Interviewer: The target is an ASCH domain protein from Clostridia: MLHEMSLFSGPFEQIKSGGKTIEVRLNDSKRQKVHPGDVIRFFKLPERREILLVRVVGRCEFASFAELYATAPPAAFGGTSAEQLLAETYEIYTPEQERQYGALGLQITLLPPA

The starting design is a 68-residue minibinder: QSIYGRNYDRLEALFDYMLRALQKRAEESKDPERKKRIERQYRSAKENYENAKTFKREFEEEEARKRQ

Structure prediction before any mutation:
């Protein structure tokens, strides 16, 4: 199944380079539909012109982002420390949303273009 | 080996790291319900690890077909 999502330019380039292998989201209703074997088309914000295709290799659910960030080196998430990653995460999501939905890690790998 | 094949190798290493981290956390947990939740996370990560091997094999088979 194909899913479409947007990324800020930093995370987008980190996935493109192969450095970031885990995408982090709320486990909201849209993300709950994403399963291993699915494909994600990422659009680079703000223009949404450049795209990447990735295969979802795995998914892991956690009660909190802190628990998720403890499972792999910060570089896998595209960050330099768990503290930096948490701070950036809470600029996007609220603690209330975290409690309601939980944190999702999607392990991804680049697909060749077309 | 292409960059796409090397990316699968990186993912397999990360799954191994994650399995070890979850195993340690489960062993350290005193709360039975938290331990059960972590064990579910461990099983999920183990399935992800096996999926990565399957997807890599399928990728390599497709690349070999393209060369024929």
């Amino acid at each position: 199944m194909l899913h479409e999502m947007s990324l800020f330019s930093g995370p987008f380039e980190q996935i493109k380079s192969g450095g970031k292998t885990i995408e982090v989201r709320l486990n909201d209703s849209k993300r709950q539909k994403v399963h291993p074997g699915d494909v994600i088309r990422f659009f680079k914000l703000p223009e949404r012109r450049e795209i990447l295709l990735v295969r979802v290799v795995g998914r892991c659910e956690f009660a909190s982002f802190a628990e998720l960030y403890a499972t792999a080196p910060p570089a896998a998430f595209g960050g330099t420390s768990a503290e930096q990653l948490l701070a950036e995460t809470y600029e996007i999501y609220t603690p209330e949303q975290e409690r309601q939905y939980g944190a999702l890690g999607l392990q991804i790998t680049l697909l060749p273009p077309a | 080996q292409s960059i796409y094949g090397r990316n699968y190798d990186r993912l397999e290493a990360l799954f191994d790291y994650m399995l070890r981290a979850l195993q340690k956390r489960a062993e350290e947990s005193k709360d039975p319900e938290r331990k059960k939740r972590i064990e579910r996370q461990y099983r999920s990560a183990k399935e992800n690890y096996e999926n990565a091997k399957t997807f890599k094999r399928e990728f390599e088979e497709e690349e070999a077909r393209k060369r024929q």

How does it sit?

Designer: Two helices lie against the target. On the first, Y4 rests against target L110, L111 and P112, L11 against T21, V57 and T109, and Y17 against T71 to P73. On the second, Q41, S44 and N48 hydrogen-bond to the backbone of a target strand, and F55 covers target P36, G37, R55 and V57. All structures and binding outcomes here are computed, not measured.

Interviewer: Do E50Q, F55A and F59W make the association less stable?

Designer: Yes, far less stable in the prediction. Alanine cannot fill the patch that binder F55 covers, and W59 loses target P112. Position 50 has no lasting contact either way. Lost aromatic packing is the likely cost, though neither substitution is isolated.

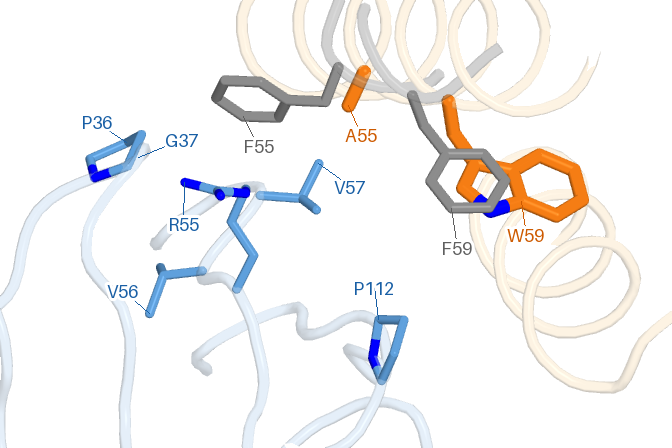
F55A and F59W near target P36, V57 and P112, with old side chains gray, new ones orange and target residues blue. The close-ups each come from a single predicted structure, whose polar contacts are dashed; the description keeps to bonds found in a majority of the models.

Interviewer: With S44T, would the binder hold on more firmly?

Designer: Yes, more firmly, as modelled. The serine's hydrogen bond to the backbone of target R59 goes, and threonine only grazes R59 and C60, so the contacts don't explain the gain. This mutant becomes the current lead.

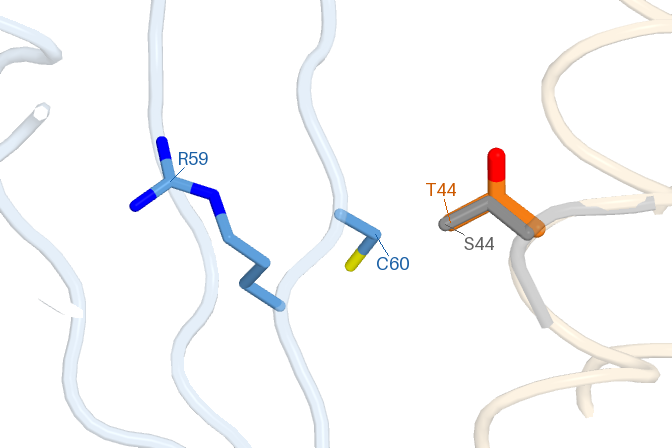
S44T beside target R59 and C60.

Interviewer: So if I introduce L11F, A21G and N48H, does binding go down?

Designer: Yes, predicted binding drops sharply, and the binder's placement is too uncertain to read contacts from. The substitutions alter a hydrophobic contact, put flexible glycine into a helix and replace an asparagine bonded to the target's backbone. Any could contribute.

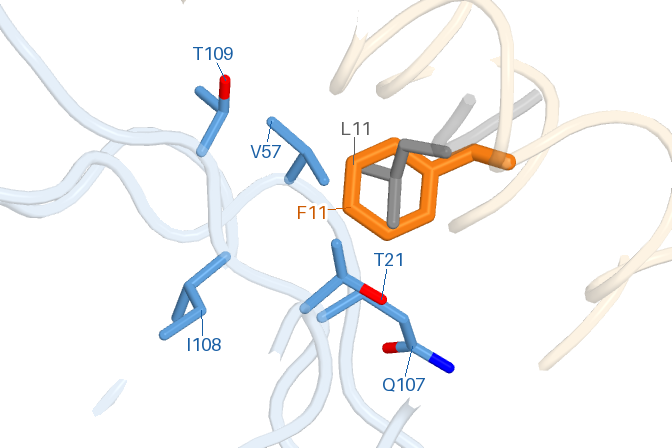
L11F with target T21, V57 and T109.

Interviewer: Can L11F alone be regarded as beneficial?

Designer: No, it is predicted to be very detrimental. The ring keeps target T21 and V57 but loses T109, and binder F15 loses V57. Despite new contacts elsewhere, the rigid ring seems to fit less well than leucine.

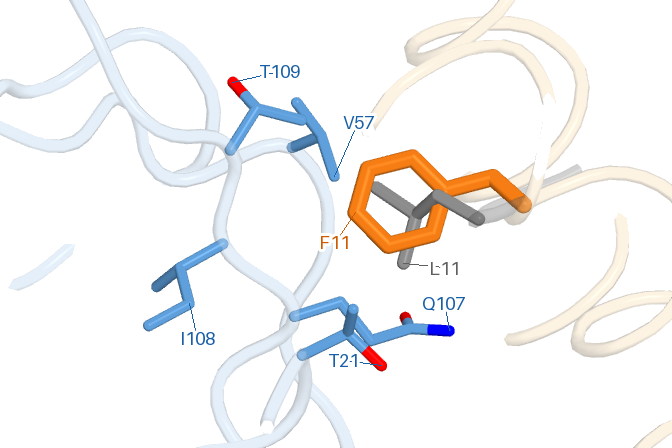
L11F among target T21, V57, Q107 and T109.

Interviewer: Do L22P, R25M and Q41M destabilize the association?

Designer: Yes, the computed loss is large. Binder M41 still touches target F62, but the hydrogen bonds from binder Q41 and R25 to the backbones of target E61 and E67 disappear. Proline may also distort the first helix.

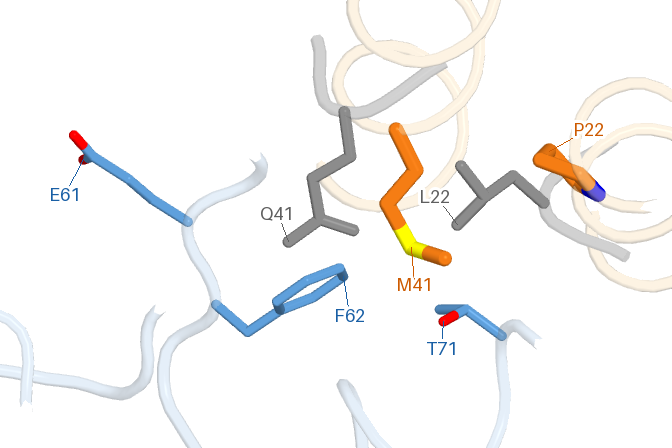
Q41M and L22P near target E61, F62 and T71.

Interviewer: Would Y4V, Y17I and T44W give a firmer hold?

Designer: No, a much weaker one is predicted. Binder V4 only brushes target L110, and I17 keeps P73 but loses T71 and A72. The new tryptophan reaches target C60 and E61, but that apparently cannot make up for shrinking both tyrosines.

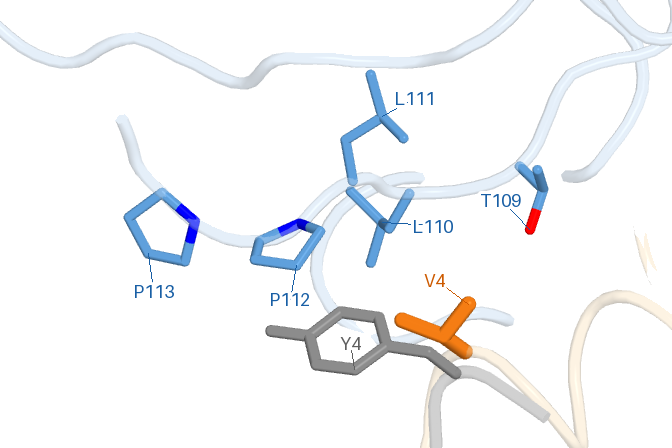
Y4V beside target L110, L111 and P112.

Interviewer: If I introduce Y8N, Y17M and N48Y, does binding fall?

Designer: Yes, it is expected to fall steeply, and no reliable binding arrangement emerges. In the current lead, these residues meet target T109, T71 to P73, and G58 and R59, respectively. I can't apportion the loss among them.

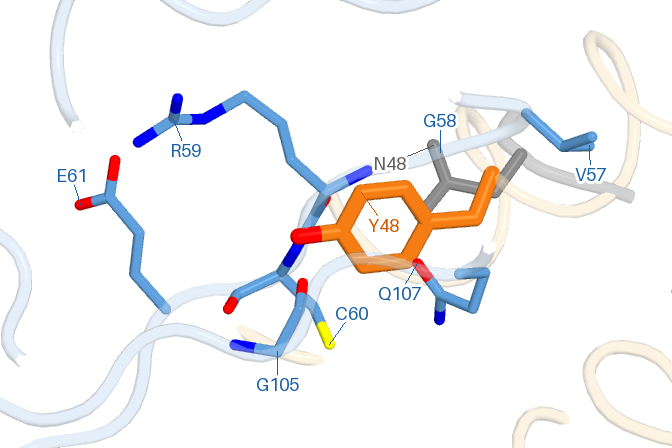
N48Y, laid onto the earlier design's pose, near target G58, R59 and Q107.

Interviewer: Are G5E, R10N and A52M beneficial for engaging the target?

Designer: Yes, the prediction improves. Binder N10 hydrogen-bonds to the backbone of target G18, which arginine only skims, and M52 settles against target V57, which alanine hardly reaches. Binder R6 and N7 also gain backbone bonds to target S17 and G18. E5 has no lasting contact, though it may steady the helix. All three carry forward into the current lead.

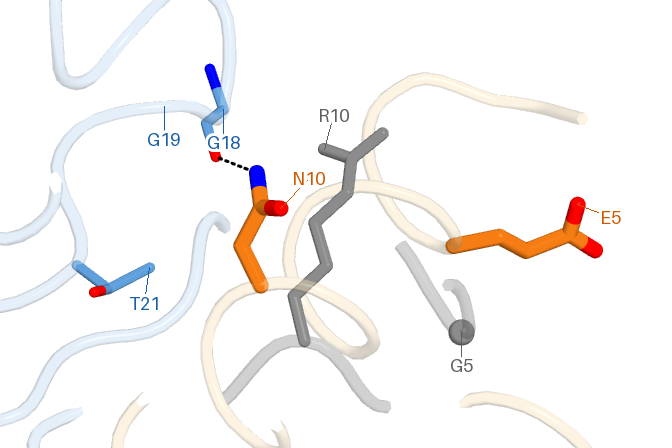
R10N and G5E with target G18, G19 and T21.

Interviewer: Do Y8R, N10V and M18V make the complex less stable?

Designer: Yes, much less, as computed. Binder V10 touches target T21, but its side chain cannot hydrogen-bond to G18. Binder R8 and V18 keep only glancing contact with target T109 and T71, and R6 loses its bond to target S17. The cost may be shared.

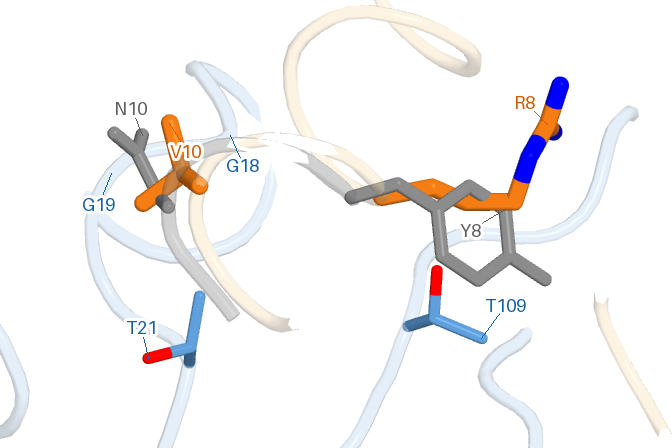
N10V and Y8R near target G18, T21 and T109.

Interviewer: With Y4F, L11M and A21V, would the grip be firmer?

Designer: No, the predicted grip is about as firm as before. Binder F4 keeps the tyrosine's contacts, flexible M11 extends to target Q107, I108 and T109, and V21 remains marginal. Meanwhile, binder R6 and N7 lose their bonds to target S17 and G18, so gains and losses may cancel. The current lead stays.

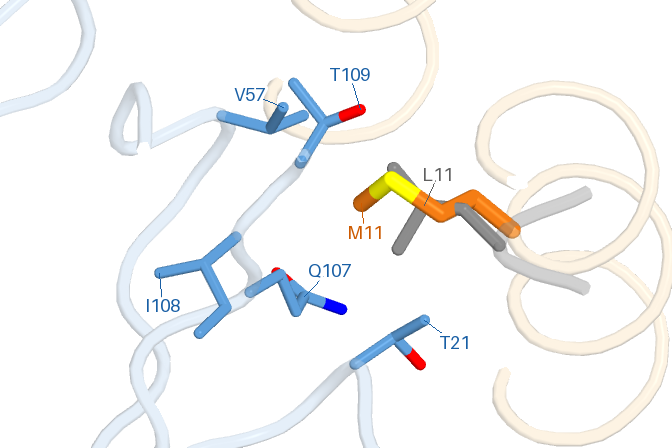
L11M among target T21, V57, Q107, I108 and T109.

Interviewer: And if I introduce just A21V, does binding go down?

Designer: No, it holds steady in the prediction. Valine rests against target T71, which alanine scarcely meets, but that seems to add little. It isn't kept.

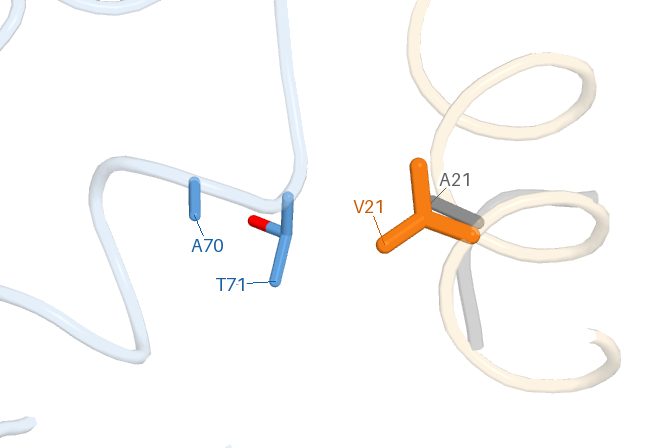
A21V beside target A70 and T71.

Interviewer: Can I3Q, Y8F and L14A be considered beneficial?

Designer: Yes, they are predicted to help. Binder Q3 keeps target S17 and adds L110, F8 retains T109, and A14 gives up leucine's packing against I22 and A72. Binder N7 moves its backbone bond from target G18 to I108. The smaller alanine may let the helix reseat, but no substitution is isolated. This mutant is now the current lead.

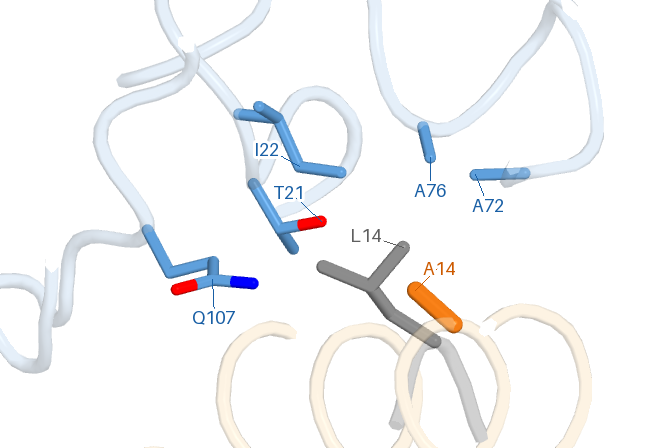
L14A near target T21, I22, A72 and A76.

Interviewer: Does R6I make the association less stable?

Designer: Yes, markedly so in the model. Arginine hydrogen-bonds to the backbone of target S17 and lies against G18, whereas isoleucine contacts L110 instead. Binder Q3 loses its contacts and N7 its bond to target I108, suggesting that arginine helps position this end of the helix.

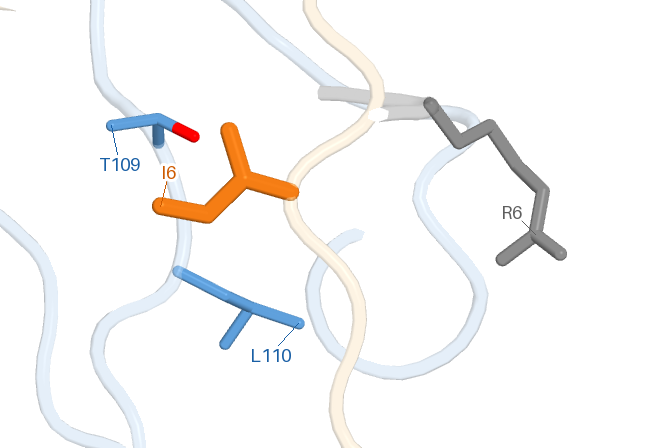
R6I near target T109 and L110, with the old binder laid onto the new pose.

Interviewer: Would Y4F, R25E and N51D make it hold more firmly?

Designer: No, far less firmly, by prediction. Binder F4 preserves the ring's contacts, but E25 loses the salt bridge to target E67 and might repel it. D51 loses contact with target V57, including a backbone hydrogen bond. The acidic substitutions are the likelier causes.

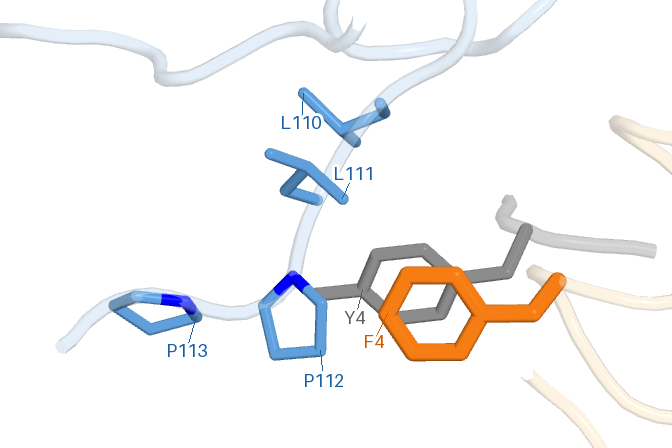
Y4F beside target L110 to P113.

Interviewer: So if I introduce L11F, A21S and M52E, does binding drop?

Designer: Yes, predicted binding drops, and the binder shifts. Its F11 gains target V57, I108 and T109, S21 bonds to the backbone of T71, and E52 trades V57 for T109 and a salt bridge with R55. However, binder Q3 loses its contacts and R6 its bond to target S17. New contacts apparently don't repay that displacement.

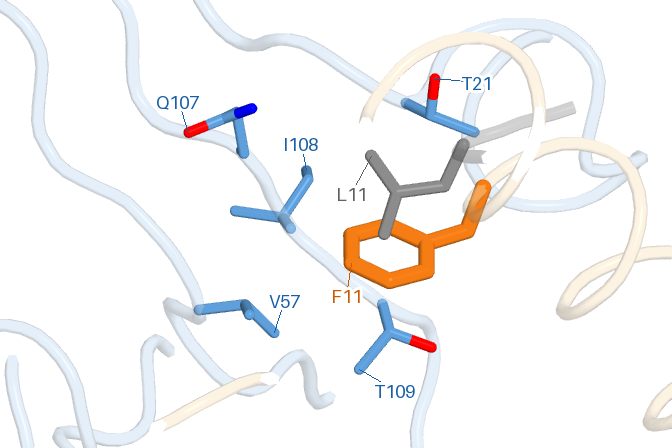
L11F with target T21, V57, Q107, I108 and T109.

Interviewer: Are Y4V, L11V and N48Q beneficial for engagement?

Designer: No, the modelled effect is strongly detrimental. Binder V4 loses most of the tyrosine's packing, and V11 swaps target Q107 for T109. The longer Q48 keeps the backbone bond to target R59 but loses the bond to Q107. Valine at position 4 again accompanies a large loss, though never alone.

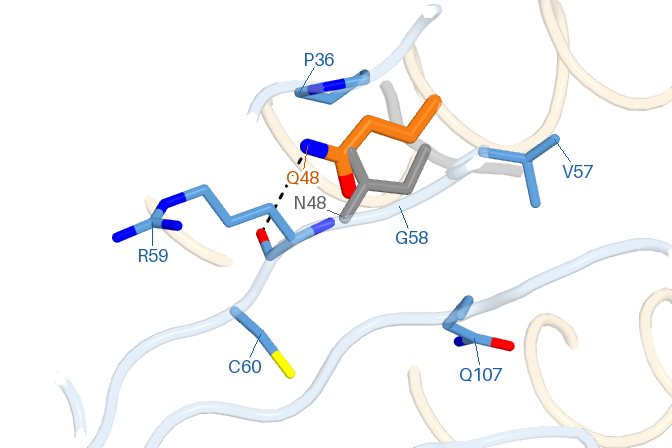
N48Q near target G58, R59 and Q107.

Interviewer: Does Q3V destabilize the association?

Designer: No, predicted stability is about the same. Valine touches target S17 and L110 as glutamine does, so the amide seems unnecessary. Binder N7 gains target G18 while losing I108 and T109. Glutamine stays.

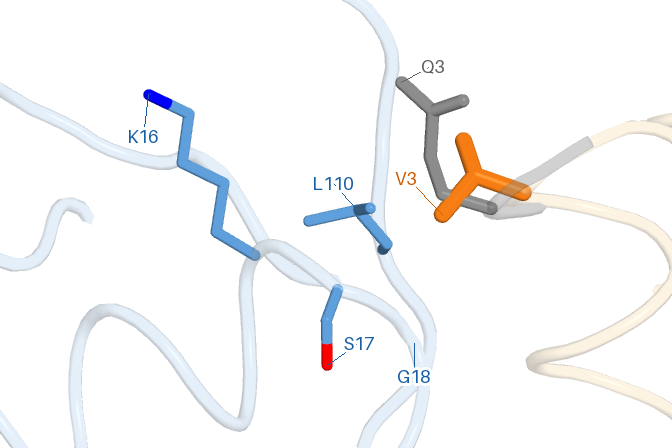
Q3V with target S17 and L110.

Interviewer: With R25A, would the binder hold on more firmly?

Designer: No, about as firmly, as computed. The salt bridge to target E67 vanishes, so it apparently contributes little. The earlier loss with R25E therefore probably reflects repulsion or the accompanying substitutions. Arginine stays.

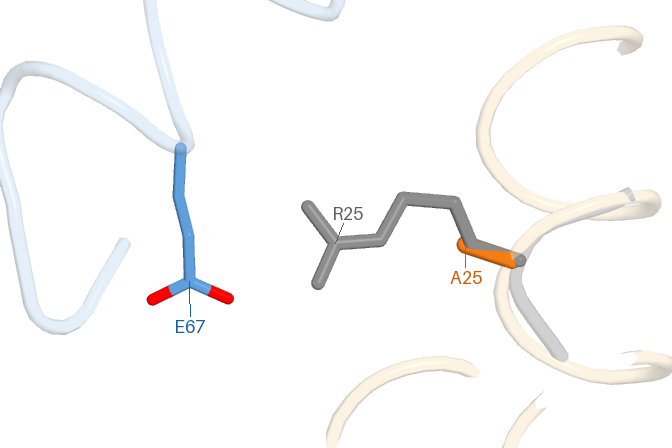
R25A beside target E67.

Interviewer: Which design comes out best overall?

Designer: The one carrying I3Q, G5E, Y8F, R10N, L14A, S44T and A52M. It is predicted to bind far better than the start, with a confidently modelled interface: QSQYERNFDNLEAAFDYMLRALQKRAEESKDPERKKRIERQYRTAKENYENMKTFKREFEEEEARKRQ

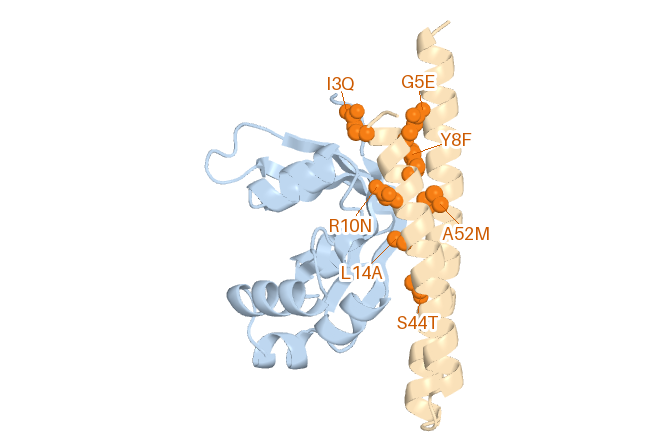
The final complex, with the target pale blue, the binder pale orange and side chains that differ from the start as orange spheres.

Interviewer: What does this target want from a binder?

Designer: The predictions favor hydrophobic packing combined with hydrogen bonds to the target's backbone. For packing, they favor aromatic rings at binder position 4 against target L110 to P112, at 8 against T109, at 17 against T71 to P73, and at 55 against G37, R55 and V57. Leucine suits position 11, where methionine also seems tolerated, and the best design has methionine at 52 against target V57.

For hydrogen bonds, they favor arginine at binder position 6 reaching target S17, and amides at 10, 41, 48 and 51 reaching target G18, E61, R59 and V57. Threonine is preferred to serine at 44, while positions 3, 21 and 25 allow some latitude.

Single substitutions argue against isoleucine at 6 and phenylalanine at 11. Combined ones suggest, less conclusively, avoiding smaller residues at the aromatic positions, proline within the helix, and acidic residues at 25 and 51.